# Mutating a nanobody against a KilA-N domain-containing protein

Our target is a KilA-N domain-containing protein from Megamimivirinae: MNKIHNKIYPKDDIRNIIAENINDRYGYGTLSSHKVVLMKENGYVNISNILQKNKKNFNDWLKESKELIDGIEKIYGVPKNKQYFNIRDKNKDINGLYIYPNLAILIIMWCDINYSLKVSKIINC

Our starting binder is this nanobody, numbered sequentially along its chain: QVQLVESGGGLVQAGGSLRLSCAASGSISGALFGGWYRQAPGKQRELVAAILLLGMIFYADSVKGRFTLSRDNAKNTVYLQMNSLKPEDTAVYYCNVYGNDKYWGQGTQVTVSS

This is the structural model for those sequences.
Amino acid sequence: MNKIHNKIYPKDDIRNIIAENINDRYGYGTLSSHKVVLMKENGYVNISNILQKNKKNFNDWLKESKELIDGIEKIYGVPKNKQYFNIRDKNKDINGLYIYPNLAILIIMWCDINYSLKVSKIINC
Amino acid sequence: QVQLVESGGGLVQAGGSLRLSCAASGSISGALFGGWYRQAPGKQRELVAAILLLGMIFYADSVKGRFTLSRDNAKNTVYLQMNSLKPEDTAVYYCNVYGNDKYWGQGTQVTVSS
Repeated sequence: MNKIHNKIYPKDDIRNIIAENINDRYGYGTLSSHKVVLMKENGYVNISNILQKNKKNFNDWLKESKELIDGIEKIYGVPKNKQYFNIRDKNKDINGLYIYPNLAILIIMWCDINYSLKVSKIINC
Repeated sequence: QVQLVESGGGLVQAGGSLRLSCAASGSISGALFGGWYRQAPGKQRELVAAILLLGMIFYADSVKGRFTLSRDNAKNTVYLQMNSLKPEDTAVYYCNVYGNDKYWGQGTQVTVSS
């Protein structure tokens, strides 16, 4: 029996993309033709491989993303130091930098399309 | 295969308005999010606005307060309302939609004359 999801997620939840389990806490999904590892608990996305493949530096993105990070804290209540963090794991696919789902999406778009990093505001509709 | 259809570009005088549309021809599997990019000749591509998951909307500083992004889920269409247009907004505007795969529009020219 290949059961991918133990929980029904809301329609717009990034965890709906998980198509293969790694273990009880992590799974693989495909996002914009990139294979990514997600945490099942919170939907955070491992962006280390995407950054490396595209020769992008996370600190460069972070320097230009202060208003985004502030906005996520104000709107969604996620403390700045919990919006991204490193996981060390024996499984090298799990090992890496994990980031809040919508920030991961913006980083993927940045890697796919070399765009200006100037960002001003997050508006929750 | 899903196709993106862009419309609404054209020539407008400074201070005017345009409304761009990006319609998908079918269903897109996975998370649905996307945005509008623009590129003027000889310039770096700029992310203008994006609809992200759970109702989050992003705008670039250069368009804040002038552009409004919206979605009509019934029509599977994303709109970019562009007000108070400036000559600096002249560019080809592209939409992207992301799911399991990524999809691009062909681009639509916006020209803002002085």

Nothing here has been measured; structures and binding outcomes alike are computed predictions.

1. Under the G99P/D101E variant, interaction with the target is predicted to be strongly disfavoured. In the binder's CDR3, Gly99 starts with a backbone hydrogen bond to target Ser32, and Asp101 bonds to target Ser33. The mutant has no reliable pose. Proline restricts the backbone and lacks an amide hydrogen, so it may break that pairing, though we cannot separate the two mutations. The starting design remains our template, the best so far, on which the next round builds.

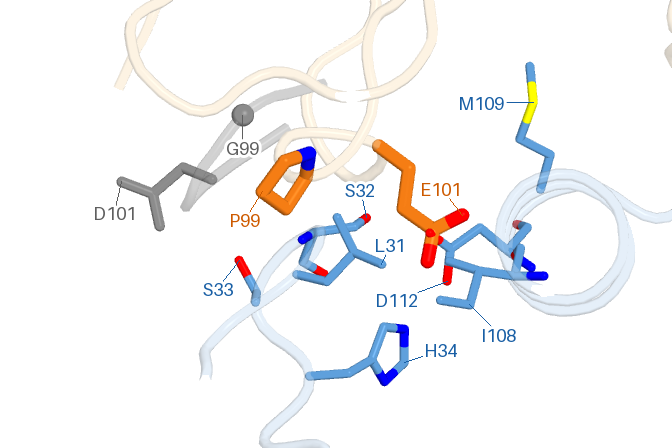
G99P/D101E laid onto the template's pose near target Ser32 and Ser33, with old side chains gray, new ones orange and target residues blue. Throughout, dashed lines are the polar contacts of just the one model drawn; the discussion ignores those that don't recur across predictions.

2. The G35K/L53A variant is predicted to be a much weaker binder than the template. Leu53, in CDR2, rests against target Asp12, Ile14 and Ile105, and alanine probably cannot span that patch. Gly35, in CDR1, has no lasting target contact, but a lysine there could crowd the nanobody itself. With no dependable pose, both explanations remain guesses.

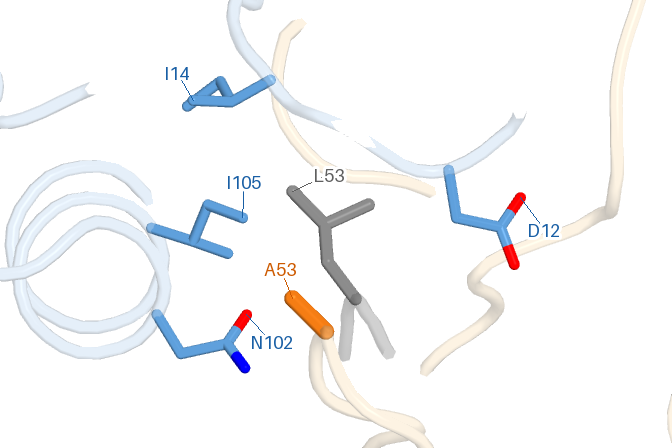
L53A laid onto the template's pose, beside target Asp12, Ile14, Asn102 and Ile105.

3. Following G34N/D101Y, we expect the target to be bound worse than by the template. Binder position 34 makes no steady contact before or after, while Tyr101 gives up the hydrogen bond to target Ser33. Binder Leu32 gains contact with target Leu31, but binder Arg45 and Tyr59 lose their backbone bonds to target Ser116 and Lys121, suggesting a disturbance that spreads beyond the mutated sites.

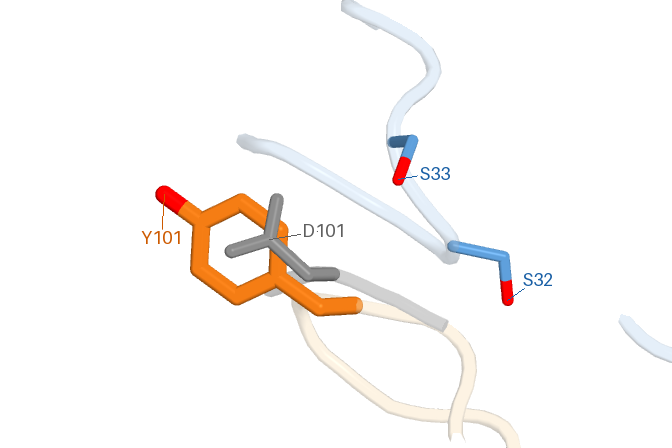
D101Y beside target Ser32 and Ser33.

4. With L52P/Y59N applied, predicted binding is sharply reduced. In the template's CDR2, Leu52 sits against target Asn102 and Leu106, and Tyr59 pairs its backbone with target Lys121. The mutant cannot be placed with confidence. Proline may distort CDR2 while removing a hydrophobic contact, although the asparagine could also contribute.

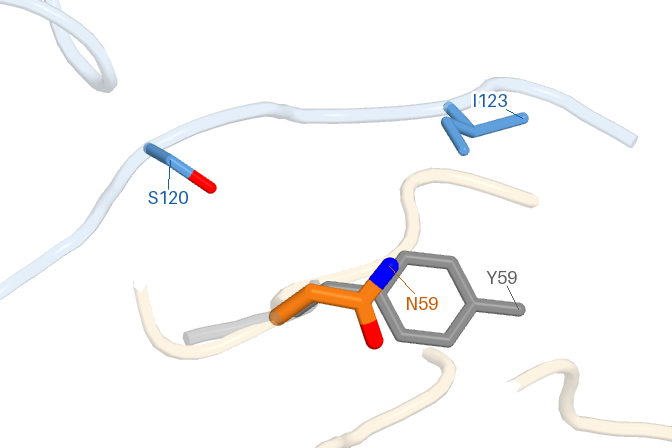
Y59N laid onto the template's pose, near target Ser120 and Ile123.

5. Variant M56L/F58L goes on the binder, and predicted affinity increases relative to the template. In CDR2, Leu56 keeps methionine's contacts with target Tyr76, Asn102 and Ile122, dropping Ile72. Binder Leu58 holds target Val119, as phenylalanine does, and adds Leu106. Nearby, binder Leu54 now leans on target Tyr76. Compact leucines may fit this largely hydrophobic surface better, but the credit belongs to the pair. This becomes our template.

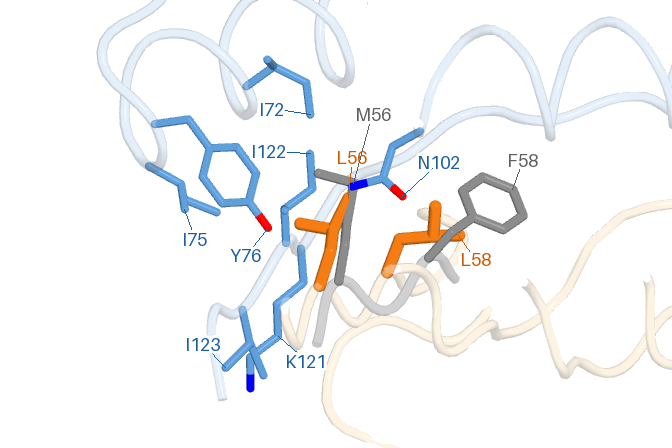
M56L/F58L with target Ile72, Tyr76, Asn102 and Ile122.

6. Honestly, the L32G/L58I mutant looks like a step backward in predicted binding. Glycine removes the contact between Leu32, in CDR1, and target Ile105. Binder Ile58 keeps target Leu106 and Val119 and even adds Ile122, but binder Leu54 loses both its packing and its backbone bond with target Tyr76. The losses appear to outweigh the gains, so we keep both leucines.

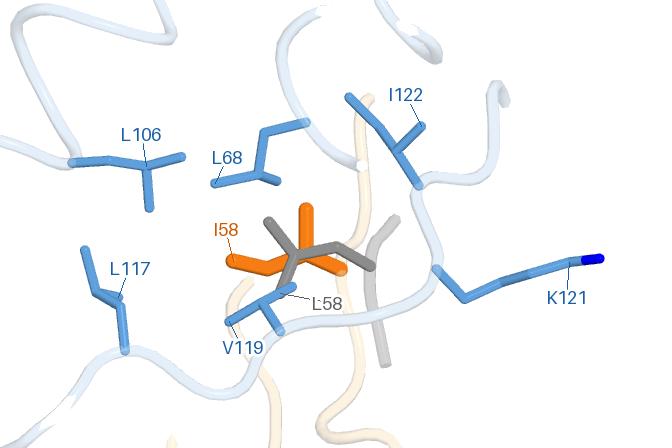
L58I among target Leu106, Val119 and Ile122.

7. Under the I57E/G99L variant, the modelled interaction is heavily disfavoured. Binder Glu57 retains the backbone bond to target Ile123 and the contact with Cys125, but no longer packs against Ile123. Binder Leu99 only grazes target Ser32, losing its backbone bond, and framework contacts with target Ser116 also go. A charge may suit that hydrophobic strand position poorly, and leucine may be too bulky for this part of CDR3.

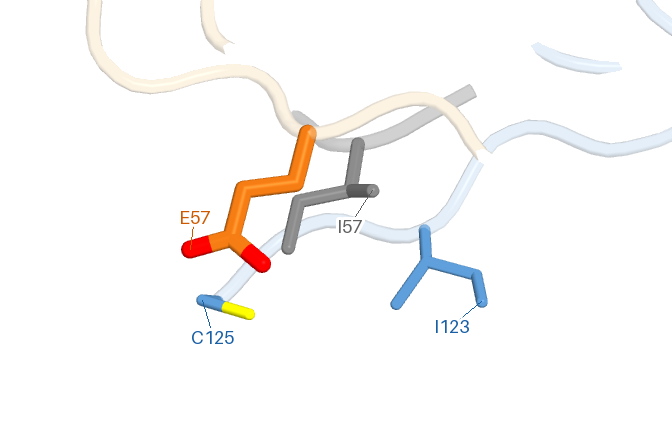
I57E beside target Ile123 and Cys125.

8. The L32D/L53G variant is computed to be a far weaker binder than the template. Binder Asp32 lets go of target Ile105. Binder Gly53 preserves the backbone bond to target Asn102, but has no side chain to cover Asp12, Ile14 and Ile105. Both mutations strip packing from target Ile105, which plausibly contributes to the large drop.

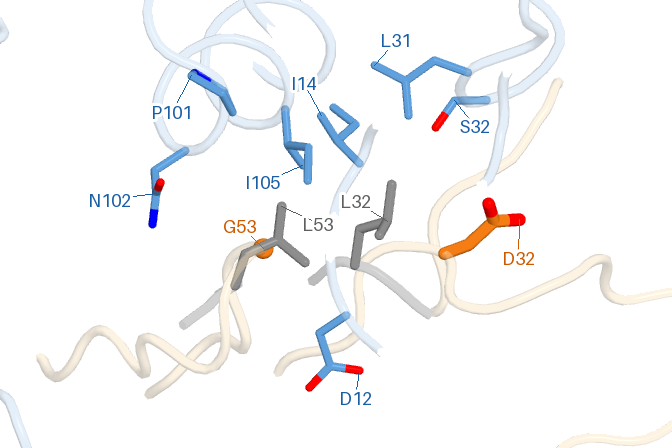
L32D/L53G near target Asp12, Ile14, Asn102 and Ile105.

9. Following L54R/G99A, the target is predicted to be bound better than by the template. Arg54, in CDR2, keeps leucine's backbone bonds to target Asp12 and Tyr76, still lies against Tyr76, and adds a hydrogen bond to target Tyr100. Arginine can do both jobs because it has a long aliphatic stem and a polar tip. Binder Ala99 preserves the backbone pairing with target Ser32. The new bond is a tempting explanation, but neither mutation is tested alone. We carry both into the new template.

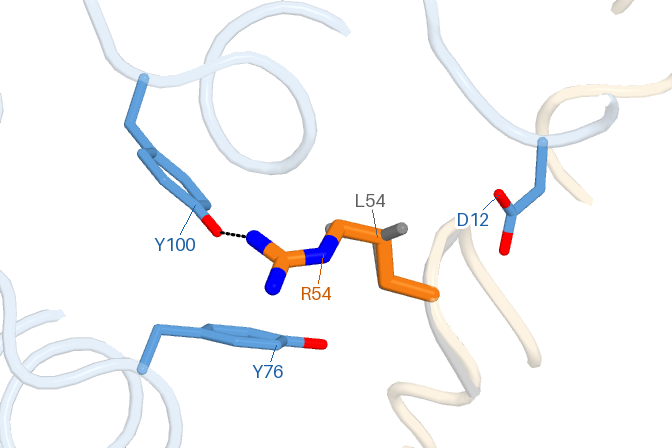
L54R with target Asp12, Tyr76 and Tyr100.

10. With L53I/N100R applied, binding is expected to be reduced. Binder Ile53 contacts target Asn102 and Ile105 but leaves Asp12 and Ile14, perhaps because isoleucine carries its bulk closer to the backbone. In CDR3, Arg100 keeps asparagine's backbone bond to target Ser33 and adds one to Ser32. An extra hydrogen bond, then, does not guarantee a better design.

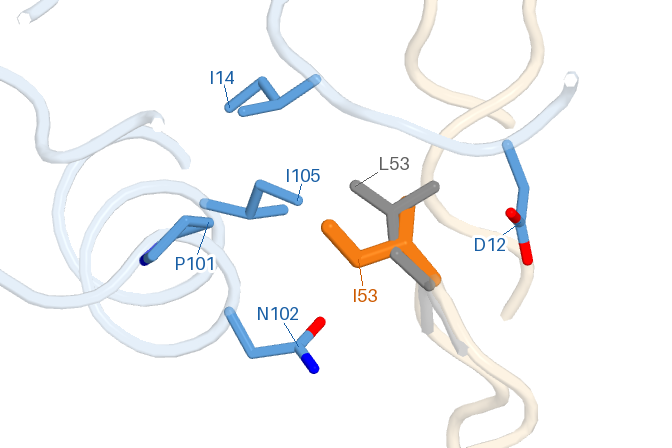
L53I beside target Asp12, Ile14, Asn102 and Ile105.

11. Variant N100R/D101G goes on the binder, and computed affinity falls far below the template's. Binder Arg100 again pairs with target Ser32 and Ser33, binder position 101 only brushes the target either way, and binder Phe33 loses target Leu106. These contacts hardly explain so large a fall. Both mutations make CDR3 more positive, and glycine may loosen it.

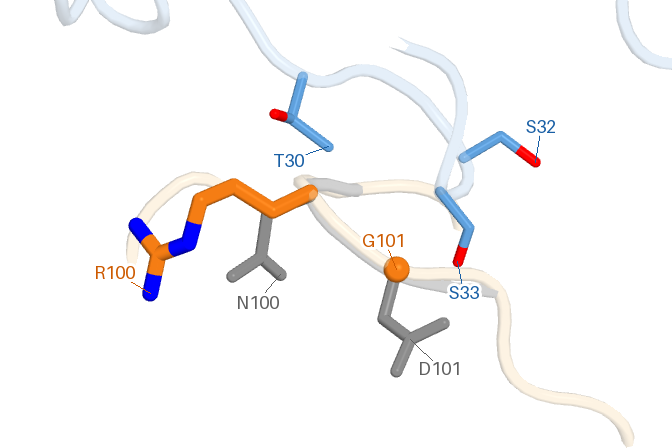
N100R/D101G near target Thr30, Ser32 and Ser33.

12. Honestly, the Y98R/N100H mutant looks like a big step backward in the prediction. In the template's CDR3, Tyr98 lies against target Ser32 and Met109 and hydrogen-bonds to Asp112, while Asn100 of the binder pairs with target Ser33. No trustworthy pose emerges for the mutant. Arginine might seem a natural partner for that aspartate, but it may be a poor substitute for a ring resting on methionine.

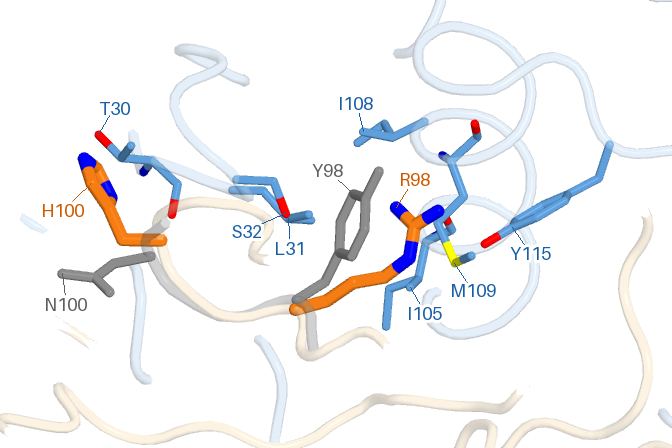
Y98R/N100H laid onto the template's pose, near target Ser32, Ile108 and Met109.

13. Under the L52Y/N96F variant, interaction is predicted to be disfavoured. Binder Tyr52 gains a hydrogen bond to the backbone of target Asn102 but surrenders leucine's contacts with Ile105 and Leu106 on the same helix. Its neighbour Leu53 loses target Ile14. In CDR3, Phe96 settles against target Met109, which asparagine scarcely reaches. One reading is that tyrosine fits the helix too poorly for that gain to compensate.

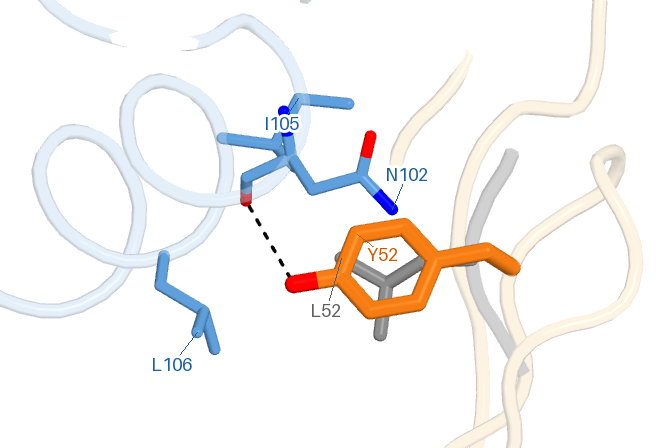
L52Y beside target Asn102, Ile105 and Leu106.

14. The L52N/D101P variant is modelled as a much weaker binder than the template. We get no credible pose, so we reason from the old contacts. Asparagine puts a polar group where binder Leu52 meets target Ile105 and Leu106. Binder Asp101 hardly touches target Ser33, so any harm from proline probably comes through the shape of CDR3.

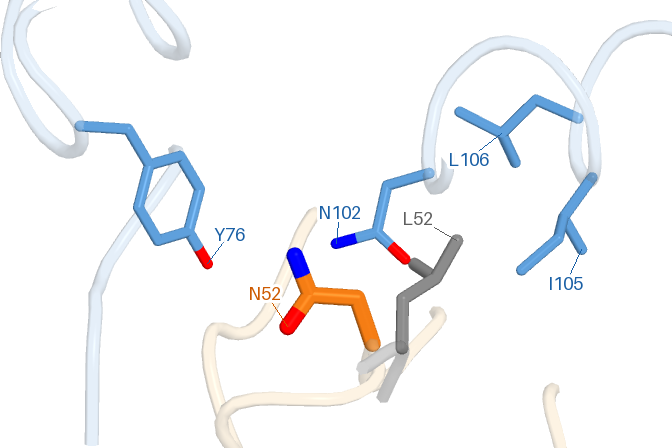
L52N laid onto the template's pose, with target Tyr76, Asn102, Ile105 and Leu106.

15. Following G55E/Y59F, we expect the target to be bound far worse than by the template. Binder Glu55 trades glycine's backbone pairing with target Cys125 for a bond to Tyr76. Binder Phe59 loses tyrosine's backbone bonds to target Ser120 and Lys121. The pose shifts, and binder Phe33 leaves target Ile105 and Leu106. CDR2 seems to be coming loose at both ends of its pairing with the target's terminal strand.

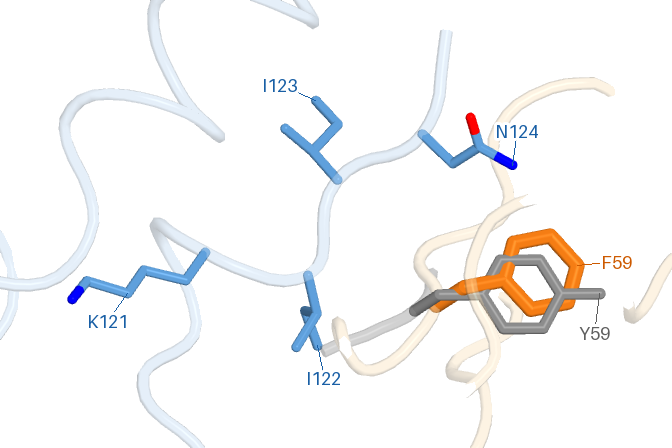
Y59F near target Lys121, Ile122, Ile123 and Asn124.

16. With L32D/G55Y applied, computed binding is greatly reduced. In the template, Leu32 covers target Leu31 and Ile105, and binder Gly55 pairs with target Cys125. The mutant finds no well-defined pose. Aspartate brings charge to a hydrophobic patch, and tyrosine may not tolerate the space or backbone shape that glycine does. Either could be responsible.

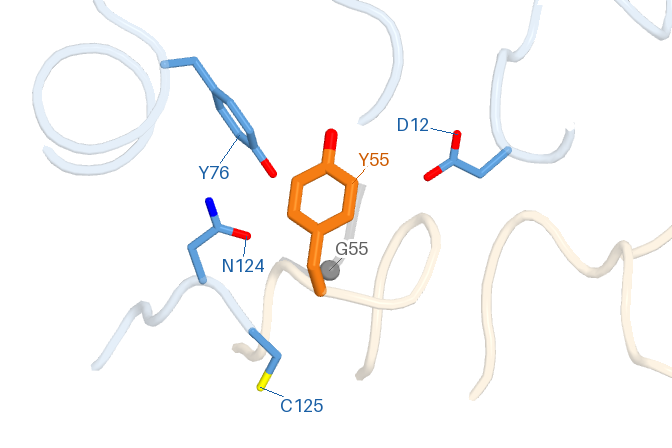
G55Y laid onto the template's pose, near target Asp12, Tyr76, Asn124 and Cys125.

17. Variant R54Q/G55I goes on the binder, and predicted affinity drops steeply relative to the template. Binder Gln54 loses arginine's bonds to target Asp12, Tyr76 and Tyr100. In a shifted pose, binder Ile55 meets target Leu68, Gly71 and Ile75, and pairs with target Ile123 and Asn124 instead of Cys125. These new contacts apparently cannot replace the original arrangement.

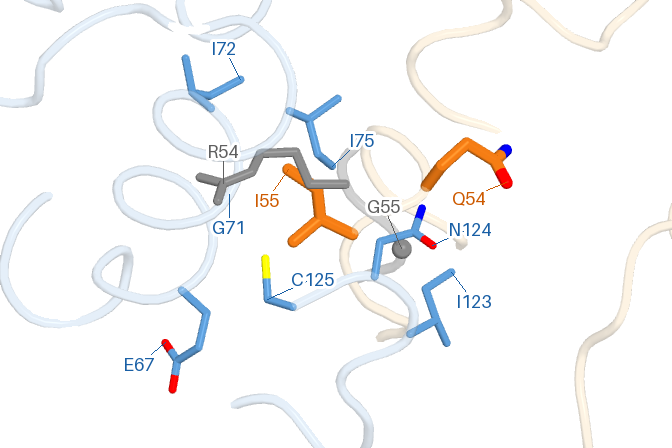
R54Q/G55I with the old binder laid onto the new pose, near target Gly71, Ile75, Ile123 and Asn124.

18. Honestly, the L52I/L53Q mutant looks like a wash in predicted binding. Binder Ile52 keeps target Asn102 and Leu106 but loses Ile105. Binder Gln53 still touches target Ile105, and exchanges packing against target Asp12 and Ile14 for hydrogen bonds to the Ile14 backbone and to Asn102. Those polar contacts may offset the lost packing. The template stays as it is.

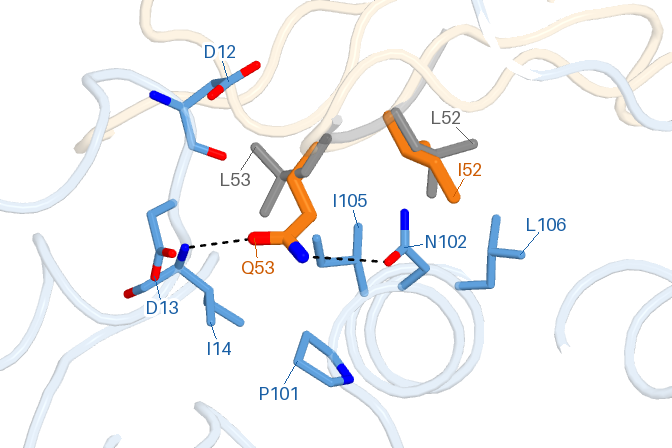
L52I/L53Q among target Asp12, Ile14, Asn102, Ile105 and Leu106.

The best design overall comes from round 9, carries L54R/M56L/F58L/G99A, and is predicted to bind far better than the start, with a confidently modelled interface: QVQLVESGGGLVQAGGSLRLSCAASGSISGALFGGWYRQAPGKQRELVAAILLRGLILYADSVKGRFTLSRDNAKNTVYLQMNSLKPEDTAVYYCNVYANDKYWGQGTQVTVSS

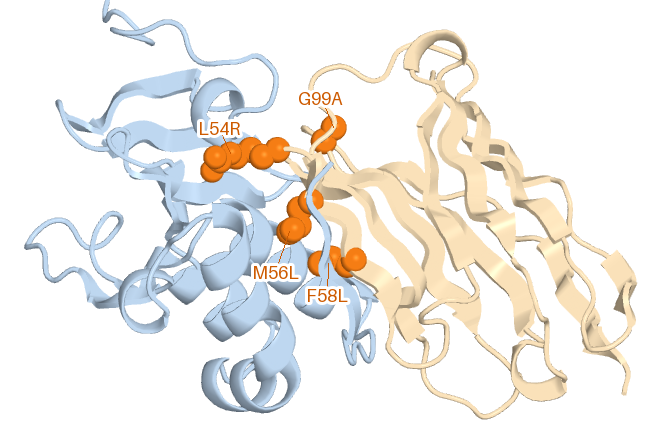
The whole final complex, with the target pale blue, the binder pale orange and the L54R/M56L/F58L/G99A side chains as orange spheres.

So what does this target want? The predictions favour a CDR2 that pairs its backbone with the target's terminal stretch, Ser120 to Cys125, through binder Gly55, Ile57 and Tyr59. Around that pairing they favour medium-sized aliphatic side chains at binder positions 52, 56 and 58, facing target Tyr76, Leu106, Val119 and Ile122. Binder Leu32, Phe33 and Leu53 cover target Ile105, although glutamine at 53 is tolerated alongside isoleucine at 52. Arginine at binder position 54 offers both packing and a hydrogen bond.

In CDR3, the predictions favour Tyr98 against target Met109 and Asp112, a small residue at binder position 99 to pair with target Ser32, and keeping the binder's Asn100 and Asp101. Binder Lys102 forms a salt bridge with target Asp112, and framework residues Tyr37, Arg45, Leu47 and Trp104 hold the target from Ile113 to Leu117, though no round tests these positions.

The predictions argue against replacing binder Gly55, shrinking Leu32 or Leu53, placing acids at 32 or 57, putting a polar or aromatic residue at 52, and introducing proline into the contact loops. Because every mutation comes with a partner, each of these warnings is an inference, firmest where different pairs point the same way.